Refining a minibinder against a NIPSNAP domain-containing protein

The starting design was an 87-residue helical minibinder that lay against a largely helical face of its target, a NIPSNAP domain-containing protein.

Target sequence: MDEVIDVFLEYKIDQNYVTQYEEYMPTVKRMLETFGAYDIKWFEAANDQPYLYVEMFKVNKHEHYEAIKSLRQAEENHFSKEFALFVDGGARKIHCWAFKQKKI

Starting binder sequence: NSEEELKELEKEFEKFMKGGKVKDLEKFLKIAKKMSDASGNKNLINVVKFVIGQFEEVKGDYEKFMEKLEDFKEQATMILEMIRASQ

In silico complex, binder last:
Amino acid sequence: MDEVIDVFLEYKIDQNYVTQYEEYMPTVKRMLETFGAYDIKWFEAANDQPYLYVEMFKVNKHEHYEAIKSLRQAEENHFSKEFALFVDGGARKIHCWAFKQKKI
Amino acid sequence: NSEEELKELEKEFEKFMKGGKVKDLEKFLKIAKKMSDASGNKNLINVVKFVIGQFEEVKGDYEKFMEKLEDFKEQATMILEMIRASQ
């Protein structure tokens, strides 16, 4: 039985690349969907944390999370190299976690 | 050796990209799995594992394979790029 996993990505964008990053997000969304992500949401920080962004989405298998994390934290292909250019501190500063939703 | 494996991988990649055939993707993924496992590169291993899993789900169903063909082409390209970066 597959299990829904909520995935979070967090990173800061270099202030000189904000426009380019935001224009690239449709490409990011397509990559995520290709690797099994759905319910994709994109956030900028609502507090005094300039250039901080979060992506949230769901996957149905742990393998999907692992593949997405690997692609987002890599710099070894065209997609990940391009994205890393926008990120303050590069791909190693892209934080990615997986959570299972608990019921309150 | 890794240079010969890379040339073979590139050959199967080009065949798959041109023809979009199940057999060519299967050959590409077999080589990619061998190279990824030997590399110890966790990111590459995880991406290759994902693509193999998706391929195994549809390889016996031509219609479903064709529905995913463009996804497989993008994924194969990413795999090749990651392998080249490791050389």

Binder helices 3 and 4 formed most of the interface. The binder's V47, F50 and M78 met a nonpolar patch made up of the target's M31, F35, A67 and L71. Around it, binder N43 and N46 hydrogen bonded to target S70, while binder E57 and E74 formed salt bridges with target K61 and R30, respectively. The end of helix 4 rested against the target's E76, N77 and H78.

All structures and changes in binding described here were computed, not measured. Each candidate carried one mutation and was compared with the reference, the best design up to that point.

1. The mutation E74->N removed the helix 4 carboxylate that paired with target R30. Its predicted result was essentially unaltered binding, and the reference was kept. N74 made no lasting contact with the target, and binder M82 lost touch with target N77. The salt bridge was apparently worth little, as is common for ion pairs exposed to water.

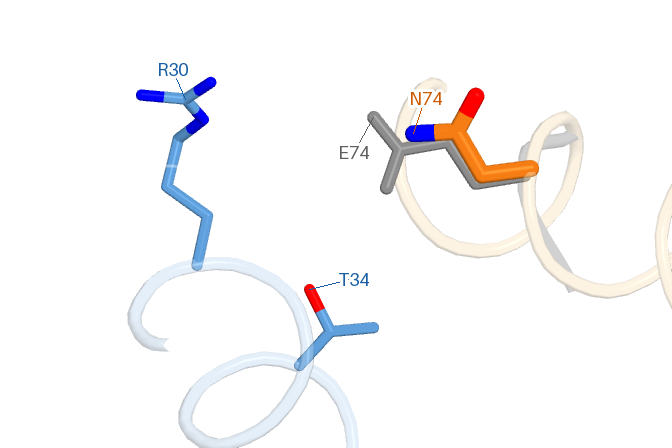
Close-up of E74->N with target R30 and T34, showing the old side chain in gray, the new one in orange and the target's residues in blue. Each close-up shows one of several predicted models, with close polar atoms joined by dashes; some don't hold up in repeat predictions, and the text doesn't count them.

2. Q54->D replaced a helix 3 glutamine that only grazed target H64. With this mutation, the binder was predicted to grip the target about as well as before, so the reference stood. The aspartate also just brushed H64, suggesting that this position was too peripheral for a shorter, charged side chain to matter.

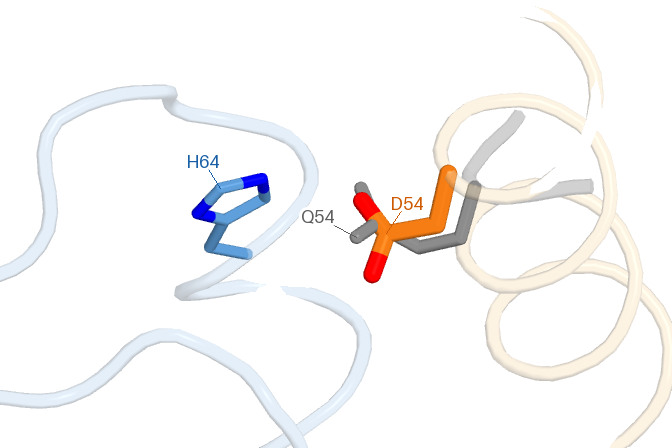
Close-up of Q54->D with target H64.

3. F50->I exchanged the aromatic ring in helix 3 that lay against target F35, H64 and A67 for a smaller, branched side chain. The mutation was computed to be unfavorable for binding and was dropped. The complex could not be modelled with confidence, so the new contacts were unknown. Isoleucine is also nonpolar, but it probably lacked the reach and flat surface needed to span these residues.

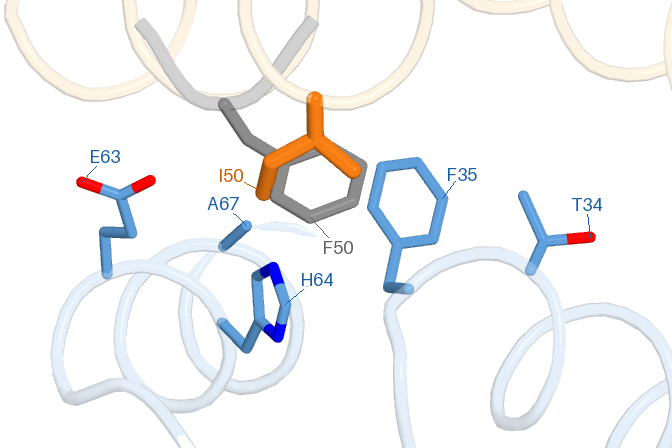
Close-up of F50->I with target T34, F35, E63, H64 and A67.

4. E81->R reversed the charge of a helix 4 residue that touched target N77 and H78 and hydrogen bonded to the H78 backbone. The reference remained the better binder in the prediction. No reliable placement emerged for the candidate. Glutamate can accept a hydrogen bond from a backbone amide, whereas the arginine side chain is a donor, and that difference may have undone the contact.

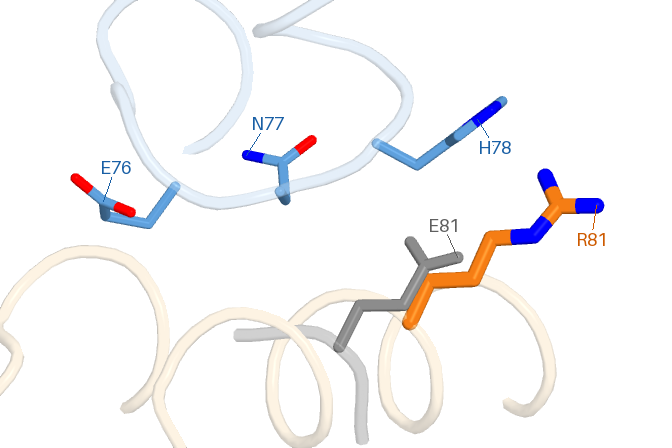
Close-up of E81->R with target E76, N77 and H78.

5. D71->Y put a large aromatic group in place of a short helix 4 aspartate that rested on target T34. This variant was predicted to bind far less tightly than the reference and was discarded. Its position on the target was uncertain. The ring may have been too bulky beside T34, although the loss of negative charge could also have contributed.

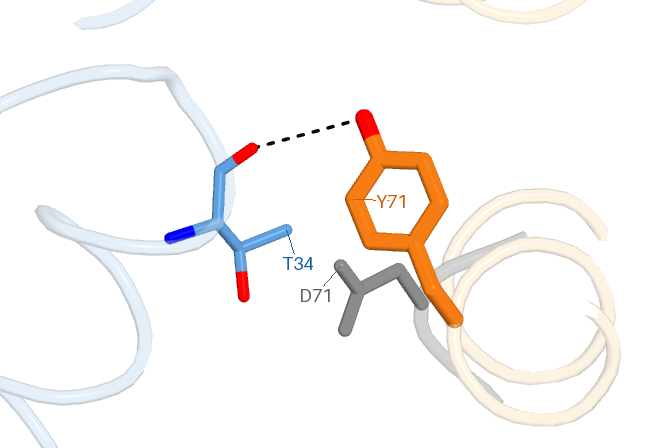
Close-up of D71->Y with target T34.

6. N46->G removed a helix 3 side chain that hydrogen bonded to target S70. The mutation produced weaker predicted binding and was not retained. The model gave no dependable arrangement of the two chains. Glycine has no side chain to make the bond and also tends to destabilize helices, so either effect might have been responsible.

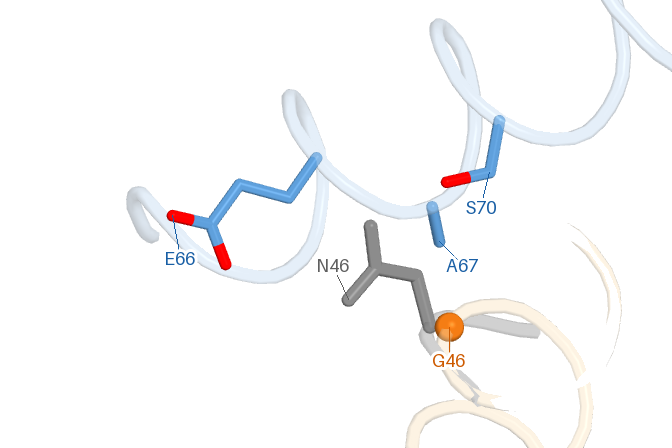
Close-up of N46->G with target E66, A67 and S70.

7. M82->R introduced a positive charge where a helix 4 methionine lay along target E76 and N77. With it, the binder was expected to grip the target less well, and the reference was unchanged. The candidate could not be placed with confidence. A nearby glutamate might seem to invite arginine, but the site may instead have favored the nonpolar surface of methionine.

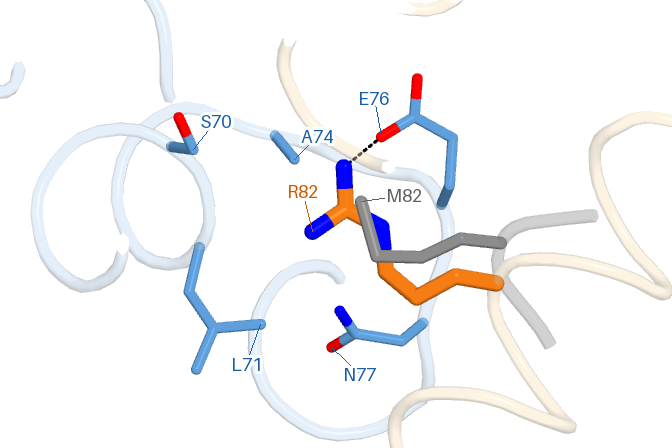
Close-up of M82->R with target S70, L71, A74, E76 and N77.

8. V47->Y greatly enlarged a small helix 3 residue that touched target F35. The mutation was predicted to be strongly unfavorable for binding and was rejected. No trustworthy structure of the complex resulted. A rigid ring tipped with a hydroxyl group was probably more than this part of the interface could accommodate.

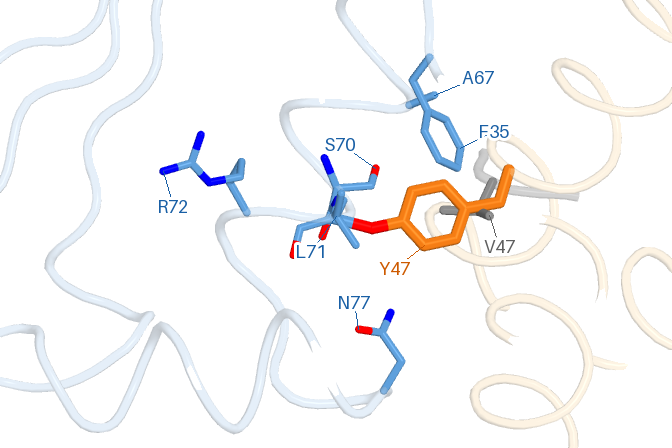
Close-up of V47->Y with target F35, A67, S70, L71, R72 and N77.

9. K49->L replaced a helix 3 lysine that lay against target E63. The candidate roughly matched the reference in predicted binding and did not displace it. L49 had no persistent partner on the target, and binder M82 again parted from target N77. Despite their opposite charges, the lysine and glutamate seemed to have gained little from touching.

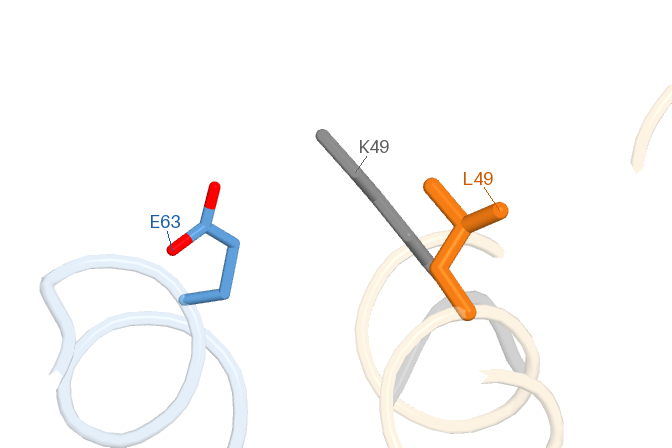
Close-up of K49->L with target E63.

10. N43->L substituted a nonpolar side chain for a helix 3 asparagine that both rested against target S70 and hydrogen bonded to it. The variant bound far less tightly than the reference in the calculation and was set aside. Its binding geometry could not be established. Because leucine is close to asparagine in size, the likeliest cause was the loss of a polar partner for the serine.

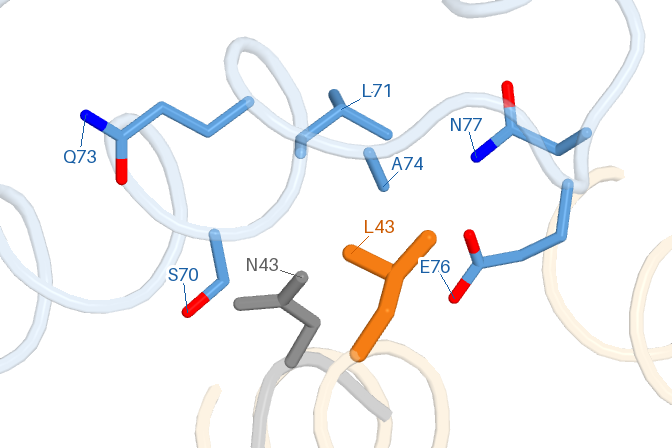
Close-up of N43->L with target S70, L71, Q73, A74, E76 and N77.

11. V47->I added one carbon to the valine that touched target F35. The mutation produced much tighter predicted binding, and this candidate became the reference. I47 lay against target S70 and L71 rather than F35. Elsewhere, binder E74 gained contact with target M31 and binder M78 with target N77, while binder N41 lost its hydrogen bond to target E76. Taken with the tyrosine result, this suggested a small space that isoleucine filled and a ring overcrowded.

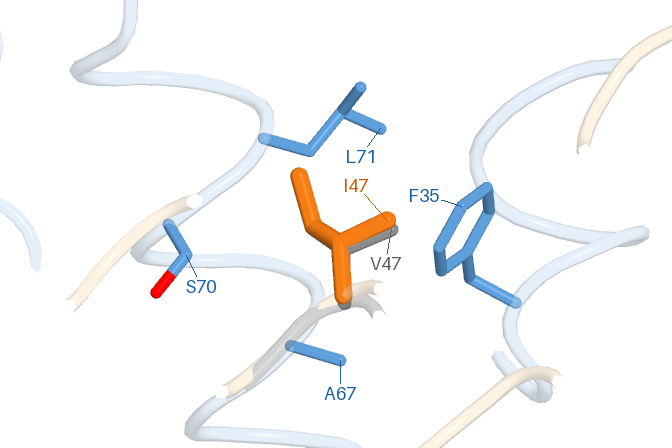
Close-up of V47->I with target F35, A67, S70 and L71.

12. T77->S, made on the design carrying I47, trimmed a helix 4 residue that had no regular contact with the target. The binder's modelled grip was about the same, and the mutation was not kept. S77 likewise stayed clear of the target. Binder N43 picked up a contact with target A74, and binder I47 with target F35, but these shifts brought no evident benefit.

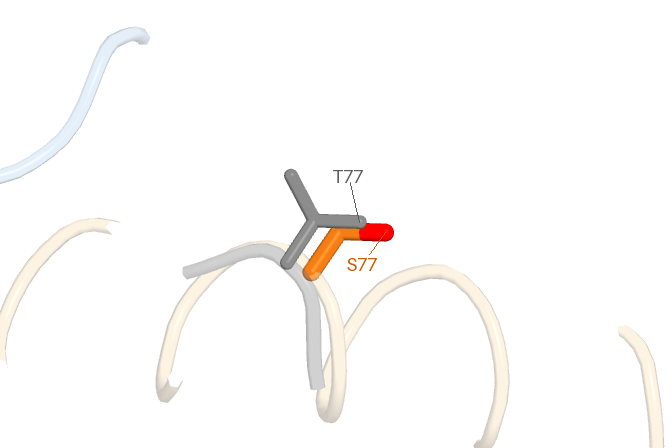
Close-up of T77->S, with no target residue near enough to be drawn.

13. Q75->I replaced a polar helix 4 residue that lay over target T34 and F35. The mutation was predicted to be favorable for binding and joined I47 in a new reference. I75 kept the same partners, while binder I47 gained contact with target F35 and binder M78 with target F79. A hydrocarbon side chain probably suited the phenyl ring and threonine methyl group better than an amide, which is costly to withdraw from water.

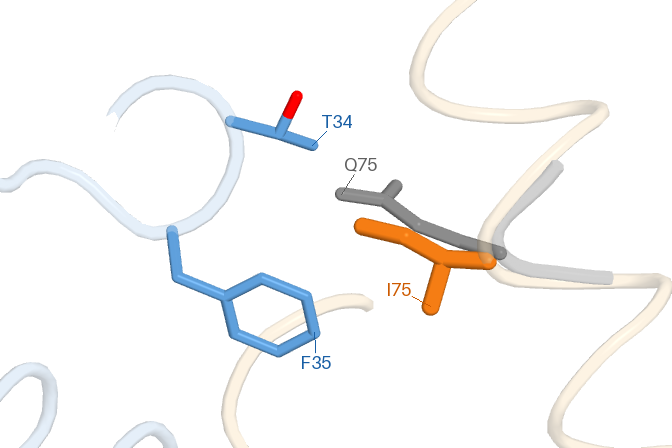
Close-up of Q75->I with target T34 and F35.

14. T77->L placed a larger, nonpolar side chain at the binder position where threonine had no settled partner. The reference was about equalled in predicted binding and stayed in place. L77 did reach target H78, but the contact was presumably too peripheral to help. Threonine, serine and leucine thus all appeared acceptable here.

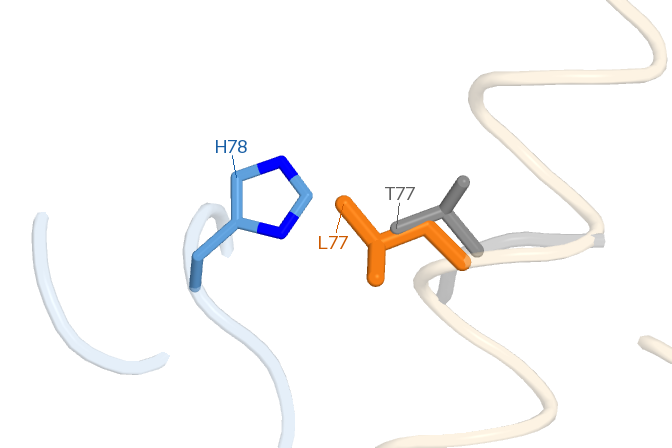
Close-up of T77->L with target H78.

15. M78->E introduced a negative charge at a helix 4 position that now touched target M31, L71, N77 and F79. The variant was computed to bind far less tightly than the reference and was abandoned. E78 still touched N77 and formed hydrogen bonds to that residue and to the F79 backbone, but it no longer met M31 or L71. The new bonds apparently could not repay the lost nonpolar packing and the cost of burying a carboxylate.

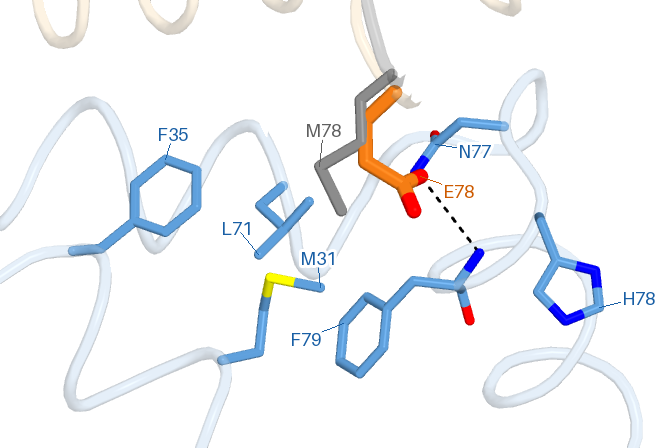
Close-up of M78->E with target M31, F35, L71, N77, H78 and F79.

16. S36->A removed a hydroxyl group in helix 2, at a position with no sustained target contact. It left predicted binding essentially unaltered and was not carried forward. A36 did not engage the target either. Alanine generally favors helices, but any such advantage was not apparent in the outcome.

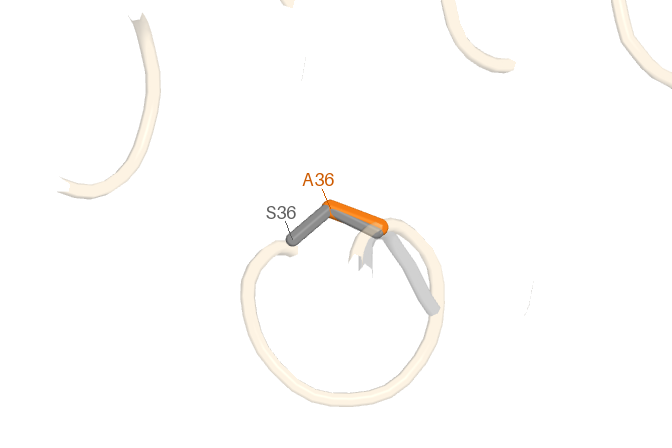
Close-up of S36->A, with no target residue near enough to be drawn.

17. M78->I exchanged the flexible methionine that met target M31, L71, N77 and F79 for a shorter, branched residue. With this mutation, the binder was predicted to grip the target better, and the candidate became the reference. I78 retained M31, L71 and N77 but lost F79, so the contacts alone did not explain the gain. Unlike glutamate, isoleucine preserved the nonpolar packing, and it may have given up less freedom of movement on binding than methionine.

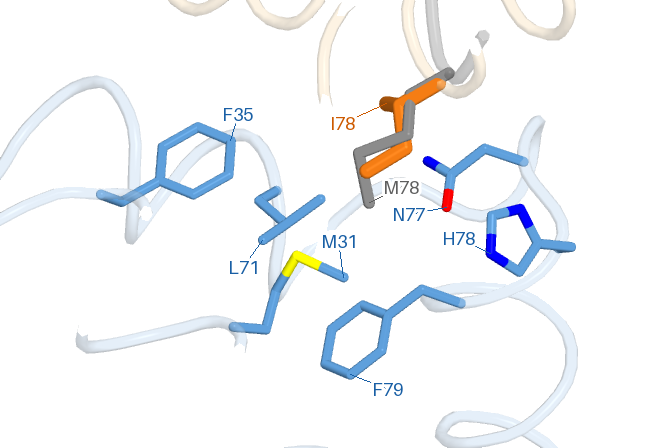
Close-up of M78->I with target M31, F35, L71, N77, H78 and F79.

18. E81->A shortened the glutamate that touched target N77 and H78 and, in the current reference, hydrogen bonded to both the backbone and side chain of H78. The mutation was unfavorable for predicted binding and was not adopted. A81 touched only N77. Since arginine had also fared worse, the glutamate's particular hydrogen bonding to H78 probably mattered more than side chain length alone.

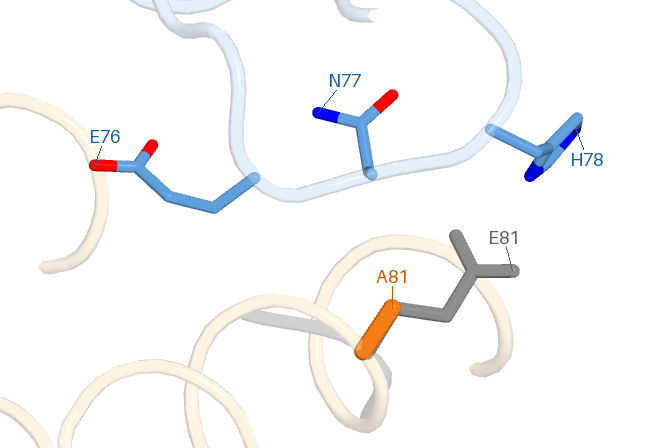
Close-up of E81->A with target E76, N77 and H78.

The best design overall was candidate 17, which carried V47->I/Q75->I/M78->I. It was predicted to bind far better than the starting design, and its interface was modelled with confidence.

Final binder sequence: NSEEELKELEKEFEKFMKGGKVKDLEKFLKIAKKMSDASGNKNLINIVKFVIGQFEEVKGDYEKFMEKLEDFKEIATIILEMIRASQ

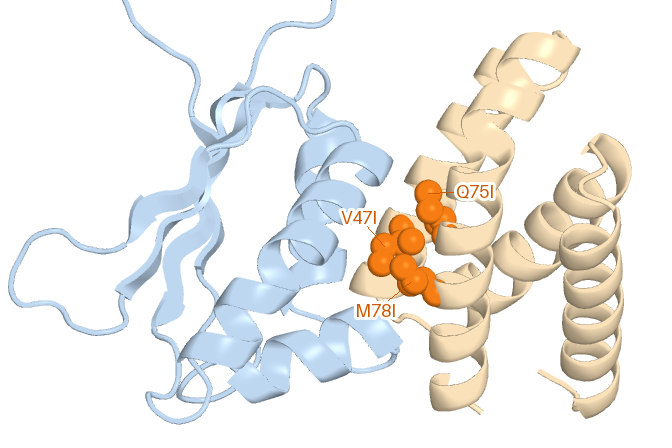
The whole final complex, with the target in pale blue, the binder in pale orange and the side chains that differ from the start as orange spheres.

Against this target, the predictions favored a closely fitted nonpolar center over the target's M31, T34, F35, A67 and L71. Binder positions 47, 75 and 78 did best with isoleucine among the residues tried. Position 50 did better with phenylalanine, whose ring spanned target F35, H64 and A67.

Around this center, the predictions favored keeping particular side chains. Binder N43 and N46 supplied hydrogen bonds to target S70, binder E81 bonded to target H78, and binder M82 lay against target E76. Binder D71 sat beside target T34 and, in the final model, also formed a salt bridge with target R30. Binder positions 36, 49, 54, 74 and 77 tolerated the substitutions tried, and the salt bridge from binder E57 to target K61 went untested.

The changes to avoid, by these predictions, were tyrosine at binder position 47 or 71, a carboxylate at 78, arginine at 81 or 82, loss of the ring at 50, and removal of the hydrogen-bonding groups at 43, 46 or 81. The calculations favored a snug nonpolar fit with the polar contacts to target S70 and H78 left intact.